# Editing a minibinder against the acetylase RimI

The starting design was a 64-residue helical minibinder against ribosomal protein S18 acetylase RimI from Promicromonosporaceae.

Target sequence: MSDFHVRASTPDDAVGIAAVHWTTRRAVFGELLPPEHWETETLGTRTEGWMRILAAGNKALVAEVGDKIVGFAMKNPSGPHLGHPPVRPVELHELYVDPAFHGTNVGHALLENALPPGTSAQIWTYASNPRARKFFQRAGFLPDGVTATDPDTHVLEVRLVR

Starting binder: MKEKLEKFEKFIRENEDDFDAETYFELADMIEELYEKTGDIKMYKVLTIQAYRLRRKFFFDFII

Folding the sequences together gives this model.
């Protein structure tokens, strides 16, 4: 079984990141979202978005097996969220791993490279995502008691802090 | 004060069709700056809700 490694992205990684971003969402939500959704969320729109992000100088963490990107993480300075000011300077916004690599060390390695142990950070995650919540709790992120609700869908989010 | 809100609304209008994660981070910075200068908690809540609605388009999520 090939080993993976984690590195910072370059602008040339936009296509690979977009591919894993879109295909992972397709695999998880393909049948849960209406067919009409997938006419607007396409590989093309994901690729254009990532090209802009990386061209602006932002960097993601990417996990590679061979030359293939199989996961990525995106951290940023913390911002406001549904009326709540940030409580940590850094926030993890995305962590995506190709389903074929779930249950491996890829997700943990991406998290550690994005937010090394001892880094103060915050995360907003869906209350209905127990897999992500357990993953972050094992890495030392604990709920601080603050929640927020999407004003349109009523989906609940919980804030985790370390 | 009114100029800052009008700038915020103009930014939204000019970018809503091409809105991406980088644009979202610019919005977040504008909201914090406005709050630091005005202390207006009601405006802060309104603006953060608007930013959140735009942010949903980027699929900030965790699939692991």
């Amino acid at each position: 079984m090939s080993d993976f490694h984690v590195r910072a992205s370059t602008p040339d990684d936009a296509v690979g990141i977009a591919a894993v971003h879109w295909t992972t969402r397709r695999a998880v939500f393909g049948e849960l979202l209406p067919p009409e959704h997938w006419e607007t969320e396409t590989l093309g729109t994901r690729t254009e978005g990532w090209m802009r992000i990386l061209a602006a100088g932002n960097k993601a963490l990417v996990a590679e097996v061979g030359d293939k990107i199989v996961g990525f993480a995106m951290k940023n300075p913390s911002g406001p969220h549904l009326g709540h000011p940030p409580v940590r300077p850094v926030e993890l916004h995305e962590l995506y791993v190709d389903p074929a690599f779930h249950g491996t060390n890829v997700g943990h390695a991406l998290l550690e490279n994005a937010l090394p142990p001892g880094t103060s950070a915050q995360i907003w995650t869906y209350a209905s995502n127990p897999r992500a919540r357990k993953f972050f709790q094992r890495a030392g992120f604990l709920p601080d008691g603050v929640t927020a609700t999407d004003p349109d869908t009523h989906v609940l989010e919980v804030r985790l802090v370390r | 004060m009114k100029e800052k809100l009008e700038k915020f609304e103009k930014f939204i209008r000019e970018n809503e069709d091409d809105f991406d994660a980088e644009t979202y981070f610019e919005l977040a910075d504008m909201i914090e700056e406005l709050y630091e200068k005005t202390g207006d908690i009601k405006m802060y809540k309104v603006l953060t809700i608007q930013a959140y609605r735009l942010r949903r388009k980027f699929f900030f999520d965790f699939i692991i």

The binder's second and third helices lay against the target loop around Pro80, and the third also faced target Asp150, Asp152 and Glu157. Its C-terminal tail reached the target strands carrying Leu95 and Ile123. All structures and binding effects here were predicted by a model, and none was measured. Each design was compared with the reference, the best design up to that point.

## Lysine in place of Tyr52

Binder Tyr52, on helix 3, lay against target His81, Leu82 and Pro151 and hydrogen-bonded to Asp150 and Glu157. With lysine there, the design scored far below the reference and could not be placed reliably. The ring's packing and hydrogen bonds probably mattered in this arrangement.

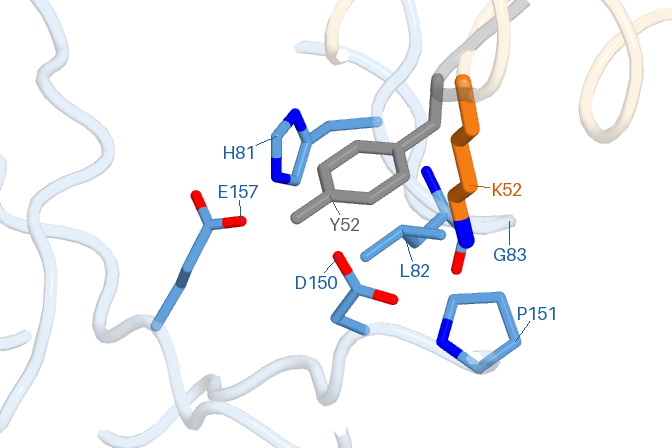
Lysine (orange) in place of binder Tyr52 (gray), overlaid on the earlier pose, with target His81, Asp150 and Glu157 in blue. Here and below, any dashes link polar atoms that lie close in one sampled model; a bond that most other predictions lack is treated as absent in the text.

## Glutamine in place of Arg56

A turn further along, binder Arg56 formed salt bridges with target Asp150 and Asp152. Glutamine made the modelled interaction much weaker, leaving the pose uncertain. That acidic patch likely needed a positive partner.

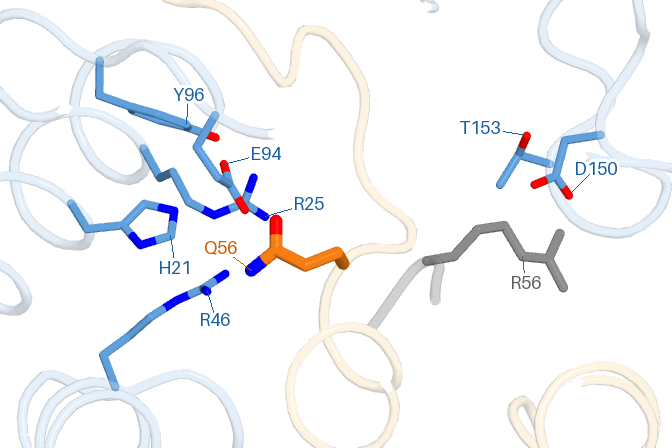
Glutamine in place of binder Arg56, with target Glu94, Asp150 and Thr153.

## Phenylalanine in place of Glu32

Binder Glu32, on helix 2, rested against target Pro80. The phenylalanine design ranked far worse and had no dependable pose. A bulky ring may have fitted poorly beside this loop.

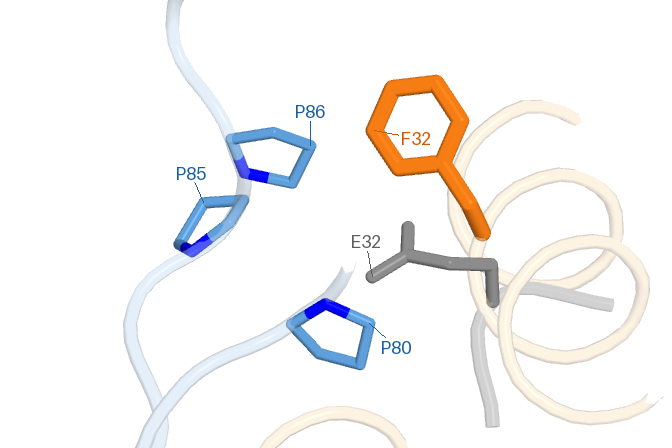
Phenylalanine in place of binder Glu32, with target Pro80, Pro85 and Pro86.

## Isoleucine in place of Glu32

The same glutamate beside target Pro80 became a branched, nonpolar isoleucine. This design came out far behind in the prediction, its placement unresolved. Nearby prolines apparently did not make this a site for hydrophobic residues.

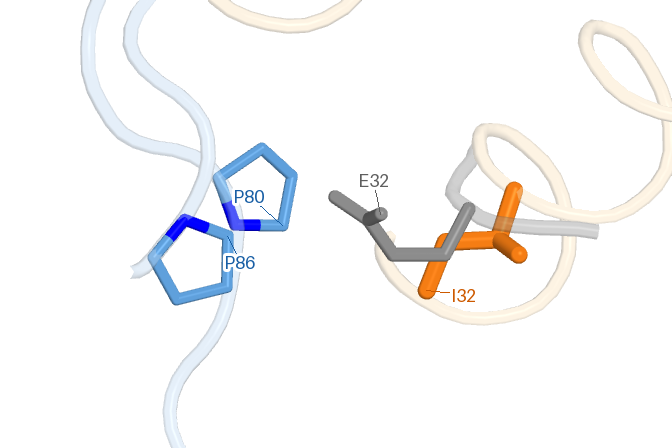
Isoleucine in place of binder Glu32, with target Pro80 and Pro86.

## Asparagine in place of Arg53 and Asp61, lysine in place of Ile63

Binder Arg53 paired with target Asp152, binder Asp61 touched target Tyr126, and binder Ile63 nestled among target Thr24, Arg25, Val28 and Tyr96. Together the edits scored far below the reference. No trustworthy pose emerged; a lost salt bridge or a charge in nonpolar surroundings could have contributed.

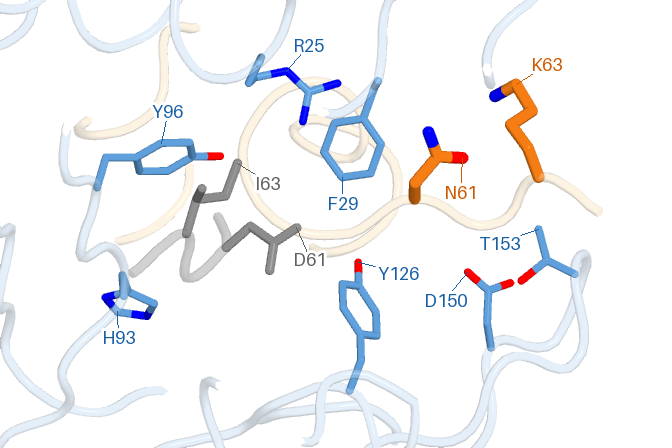
Lysine in place of binder Ile63 and asparagine in place of Asp61, overlaid on the earlier pose, with target Arg25, Tyr96 and Tyr126.

## Valine in place of Ile63

Besides its side-chain packing, binder Ile63 made backbone hydrogen bonds with target Leu95 and Val97. With valine, the modelled interaction got stronger, and this design became the reference. Valine kept those bonds and touched target Thr24, Phe29 and Tyr96, while binder Phe60 gained contact with target Arg25. The shorter side chain may have let the tail settle better.

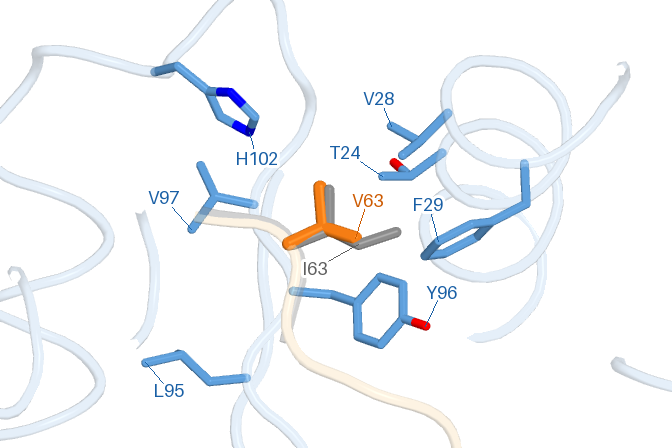
Valine in place of binder Ile63, with target Thr24, Phe29 and Tyr96.

## Lysine in place of Arg56, tyrosine in place of Phe58, isoleucine in place of Phe60

Binder Arg56 bridged target Asp150 and Asp152, the binder's Phe58 backbone bonded to target Arg46, and binder Phe60 touched target Arg25 and Tyr126. The combination ranked worse. Lysine preserved the salt bridges, tyrosine only grazed the target, and isoleucine lost target Tyr126 while gaining a backbone bond to Tyr96. Reduced aromatic packing was one possible cause.

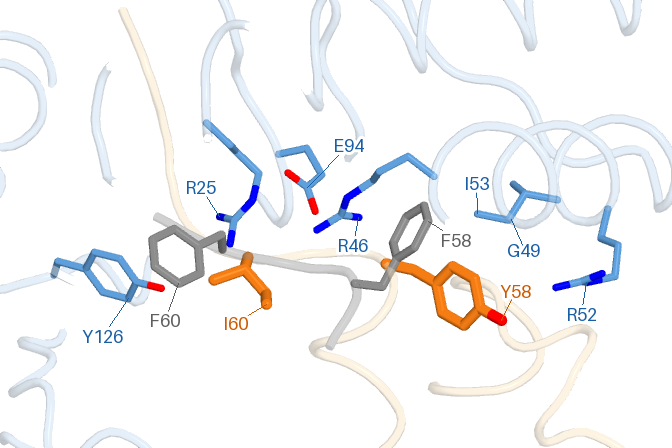
Isoleucine in place of binder Phe60 and tyrosine in place of Phe58, with target Arg25, Arg46 and Tyr126.

## Valine in place of Phe58

Binder Phe58 ended helix 3, its backbone bonded to target Arg46. Valine came out far behind in the prediction, without a settled pose. A backbone contact alone did not explain this, though valine's β-branching may have disturbed the helix end.

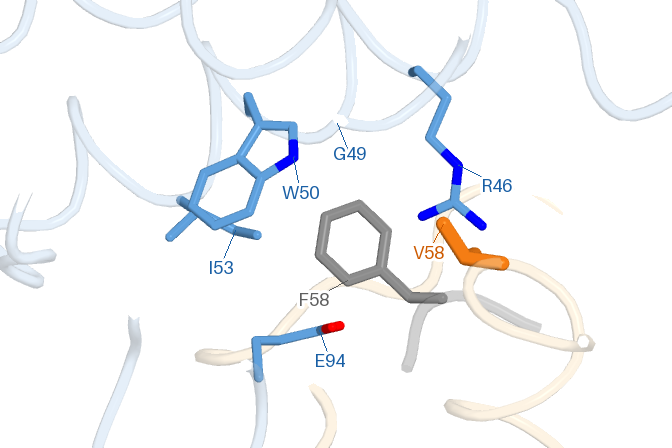
Valine in place of binder Phe58, overlaid on the earlier pose, with target Arg46, Trp50 and Ile53.

## Lysine in place of Phe62

In the tail, binder Phe62 filled a pocket that included target Leu92, Leu95, Ile123 and Phe136. The lysine design scored below the reference. Lysine instead lay against target Tyr126 and formed a salt bridge with Glu157, which apparently did not repay the lost hydrophobic packing.

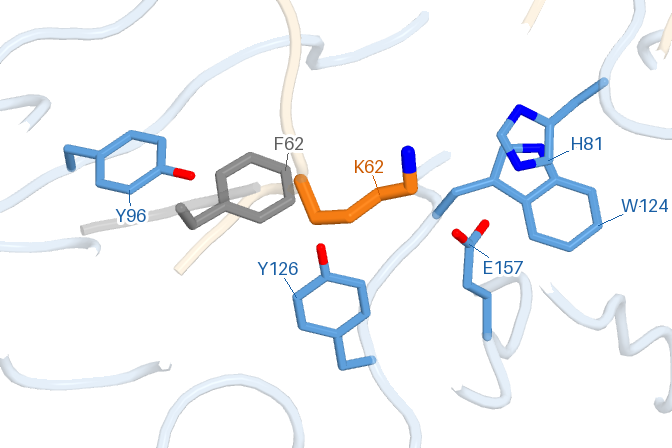
Lysine in place of binder Phe62, the old binder overlaid on the new pose, with target Tyr96, Tyr126 and Glu157.

## Threonine in place of Lys57

Binder Lys57, late in helix 3, only brushed target Arg46. Threonine ranked far worse and left the placement uncertain. So slight a contact could not explain this; threonine's low helix propensity might.

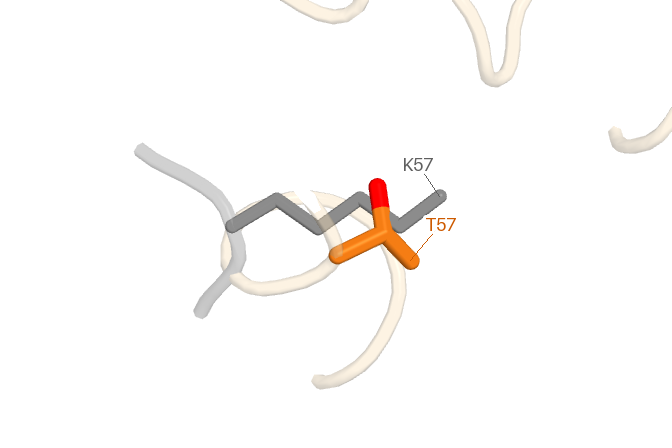
Threonine in place of binder Lys57, overlaid on the earlier pose, with no target residue close enough to draw.

## Tryptophan in place of Tyr44

Binder Tyr44, on helix 3, sat against target Pro80, Gly83, His84 and Pro85. The modelled interaction got much weaker with tryptophan, and no reliable pose remained. The larger ring may have crowded the loop.

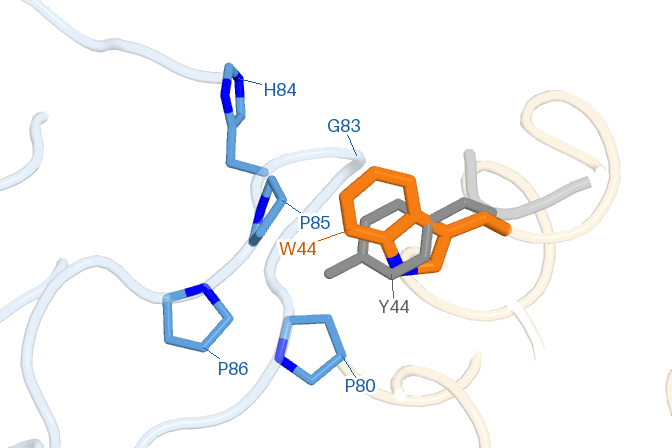
Tryptophan in place of binder Tyr44, overlaid on the earlier pose, with target Pro80, His84 and Pro85.

## Leucine in place of Tyr52 and Phe60, histidine in place of Phe62

Binder Tyr52 bonded to target Asp150 and Glu157, binder Phe60 touched target Arg25 and Tyr126, and binder Phe62 occupied the hydrophobic pocket. This design scored far below the reference. Histidine stayed in the pocket, but the pose shifted: binder Leu52 met target Ile53, and helix 2 lost contacts with target Pro80. The rearrangement probably hurt, though no single edit could be blamed.

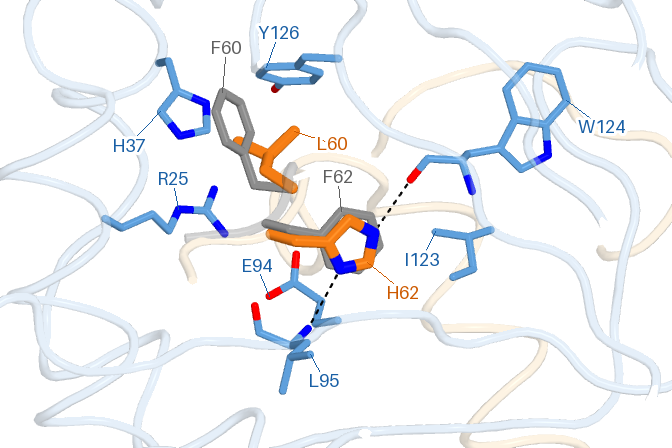
Histidine in place of binder Phe62 and leucine in place of Phe60, with target Arg25, Leu95 and Ile123.

## Isoleucine in place of Ala21

Binder Ala21, at the start of helix 2, touched target Ile53. Isoleucine came out ahead in the prediction and joined binder Val63 in the reference. Its partner was still target Ile53, which the larger nonpolar side chain presumably covered more fully.

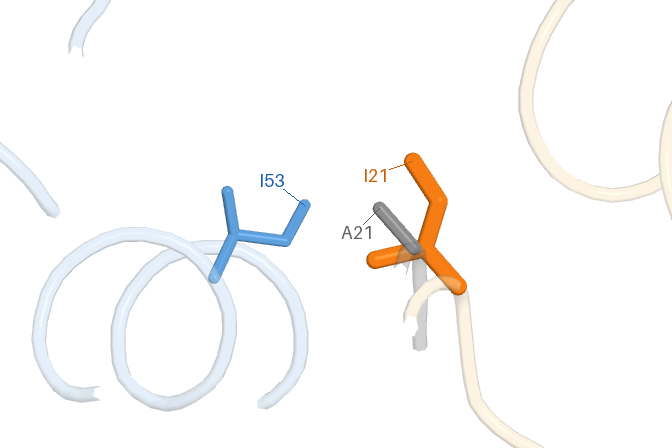
Isoleucine in place of binder Ala21, with target Ile53.

## Asparagine in place of Asp29

Binder Asp29, on helix 2, had no lasting contact with the target. Its neutral counterpart ranked worse. Asparagine found no partner either, and small changes elsewhere offered no clear explanation.

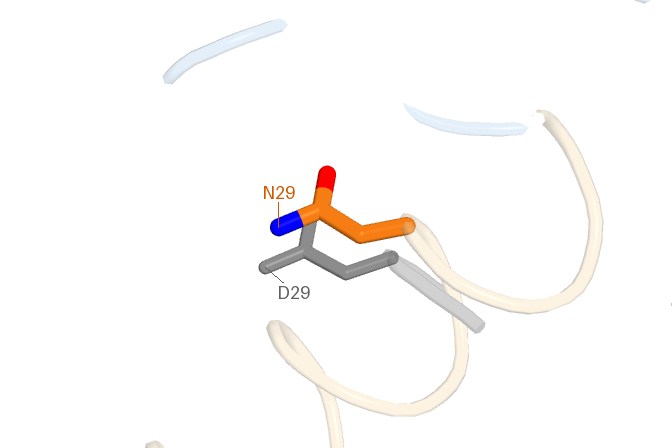
Asparagine in place of binder Asp29, with no target residue close enough to draw.

## Aspartate in place of Glu32, phenylalanine in place of Tyr52, threonine in place of Arg56

Binder Glu32 touched target Pro80 and Pro86, while binder Tyr52 and Arg56 engaged the acidic patch around target Asp150. The modelled interaction became much weaker, with no credible pose. Removing both the hydroxyl and the positive charge facing that patch was a plausible cause.

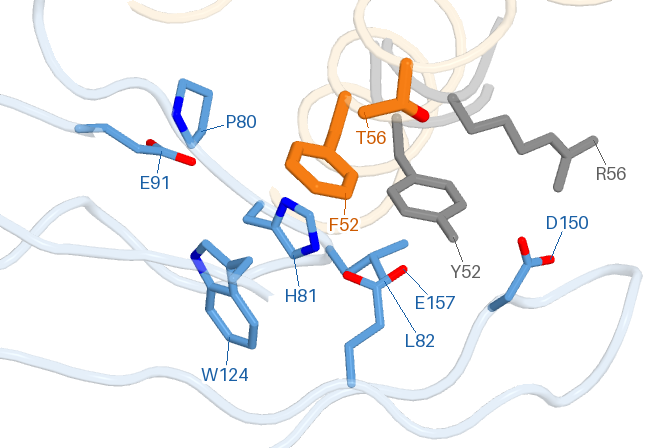
Phenylalanine in place of binder Tyr52 and threonine in place of Arg56, overlaid on the earlier pose, with target His81, Asp150 and Glu157.

## Threonine in place of Phe25

Binder Phe25, on helix 2, leaned on target Asn76. Threonine scored below the reference. It made no persistent contact, probably for lack of reach, although binder Ile21 now touched target Asn76.

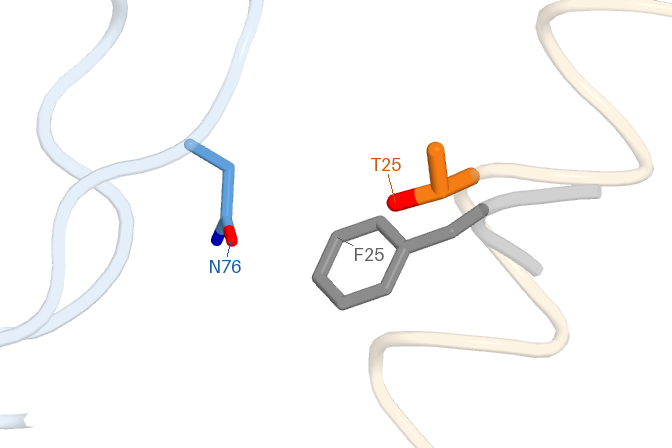
Threonine in place of binder Phe25, with target Asn76.

## Serine in place of Arg55

Binder Arg55, on helix 3, lay against target His81 and formed a salt bridge with Glu91. The serine design ranked far worse and could not be positioned with confidence. A short, neutral side chain likely supplied neither interaction.

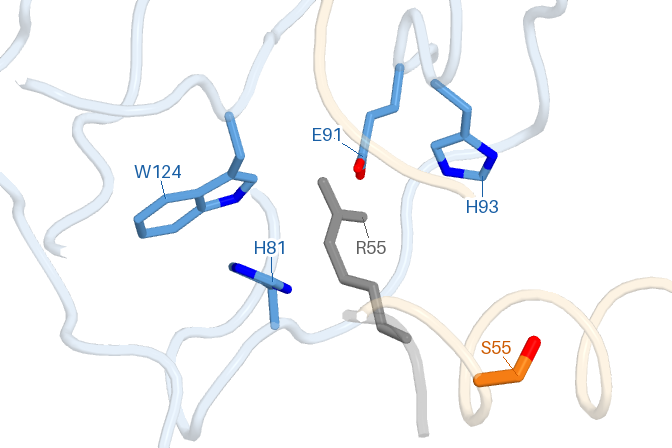
Serine in place of binder Arg55, with target His81 and Glu91.

## Arginine in place of Glu32

This edit reversed the charge of binder Glu32, beside target Pro80 and Pro86. It came out behind in the prediction. Arginine held no steady contact but cost less than the nonpolar replacements had, suggesting a preference for polar residues.

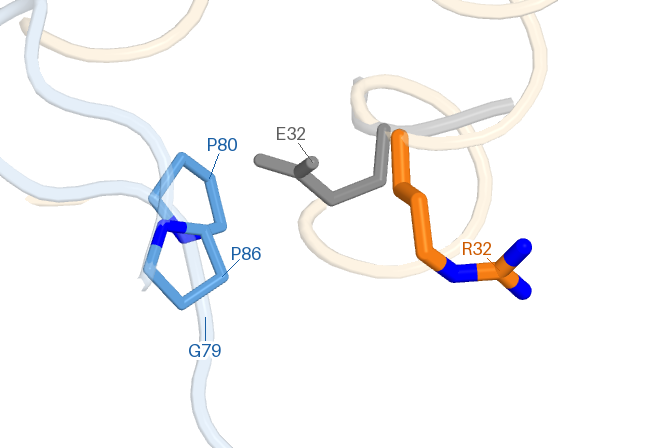
Arginine in place of binder Glu32, with target Gly79, Pro80 and Pro86.

## Lysine in place of Tyr52, asparagine in place of Phe58, glycine in place of Phe59

Binder Tyr52 hydrogen-bonded to target Asp150 and Glu157, binder Phe58 skimmed the surface, and binder Phe59 rested on target His93 and Glu94. The design scored above the reference and replaced it.

In a shifted pose, lysine formed salt bridges with target Asp150 and Glu157 while touching His81 and Leu82. Asparagine made only glancing contact, and glycine's backbone bonded to target Arg46. Binder Asp18 gained a salt bridge with target Arg52, while binder Glu32 left the prolines. Lysine alone had ranked far worse in the starting design, so a more flexible tail may have permitted a pose that suited it, but no edit's share was isolated.

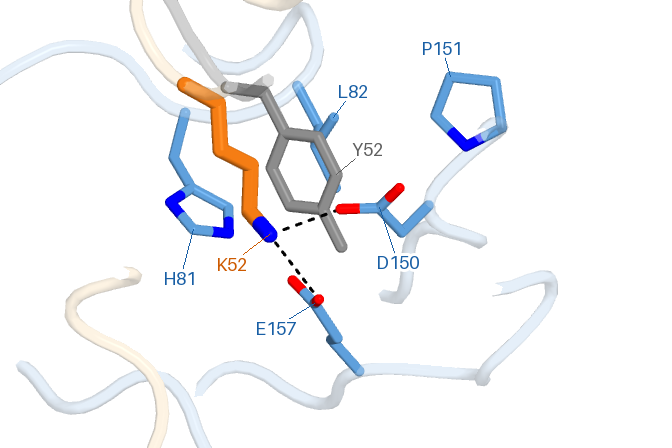
Lysine in place of binder Tyr52, with target His81, Leu82, Asp150 and Glu157.

## What the predictions favored

That design was the best overall and ranked far better than the start, with a confidently predicted interface. It carried Ile21, Lys52, Asn58, Gly59 and Val63.

Final binder: MKEKLEKFEKFIRENEDDFDIETYFELADMIEELYEKTGDIKMYKVLTIQAKRLRRKNGFDFVI

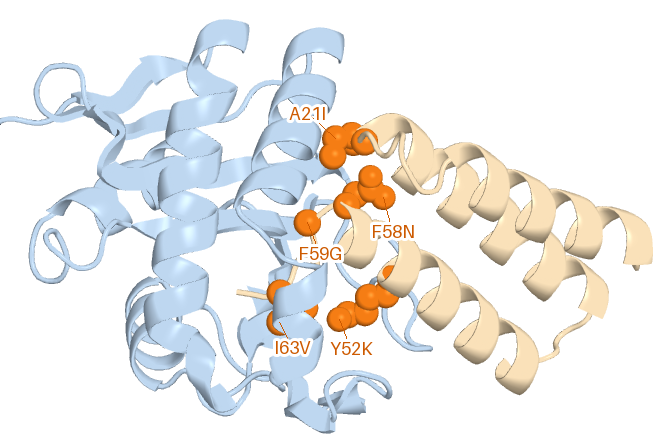
The final complex, with the target pale blue, the binder pale orange and side chains that differ from the start as orange spheres.

The predictions favored positive side chains facing target Asp150, Asp152 and Glu157, finally supplied by binder Lys52, Arg53 and Arg56. That lysine was favored only in the design that also carried Asn58 and Gly59. Binder Ala28, Tyr44 and Thr48 fitted against the target's Pro80 loop, while larger nonpolar residues suited binder positions 21 and 25, against target Ile53 and Asn76.

The favored tail was largely hydrophobic, with its backbone available for hydrogen bonds. In the final pose, binder Ile64 took over the site by target Leu92 and Phe136, binder Val63 lay along target Trp124 to Tyr126, binder Phe62 met target Met74, His93 and Glu94, and binder Phe60 reached target Trp50 and Ile53.

In the backgrounds tried, the predictions disfavored removing the charge of binder Asp29, Arg55 or Arg56, replacing Glu32, enlarging Tyr44, shrinking Phe25, putting lysine at position 62, and placing β-branched residues at positions 57 or 58.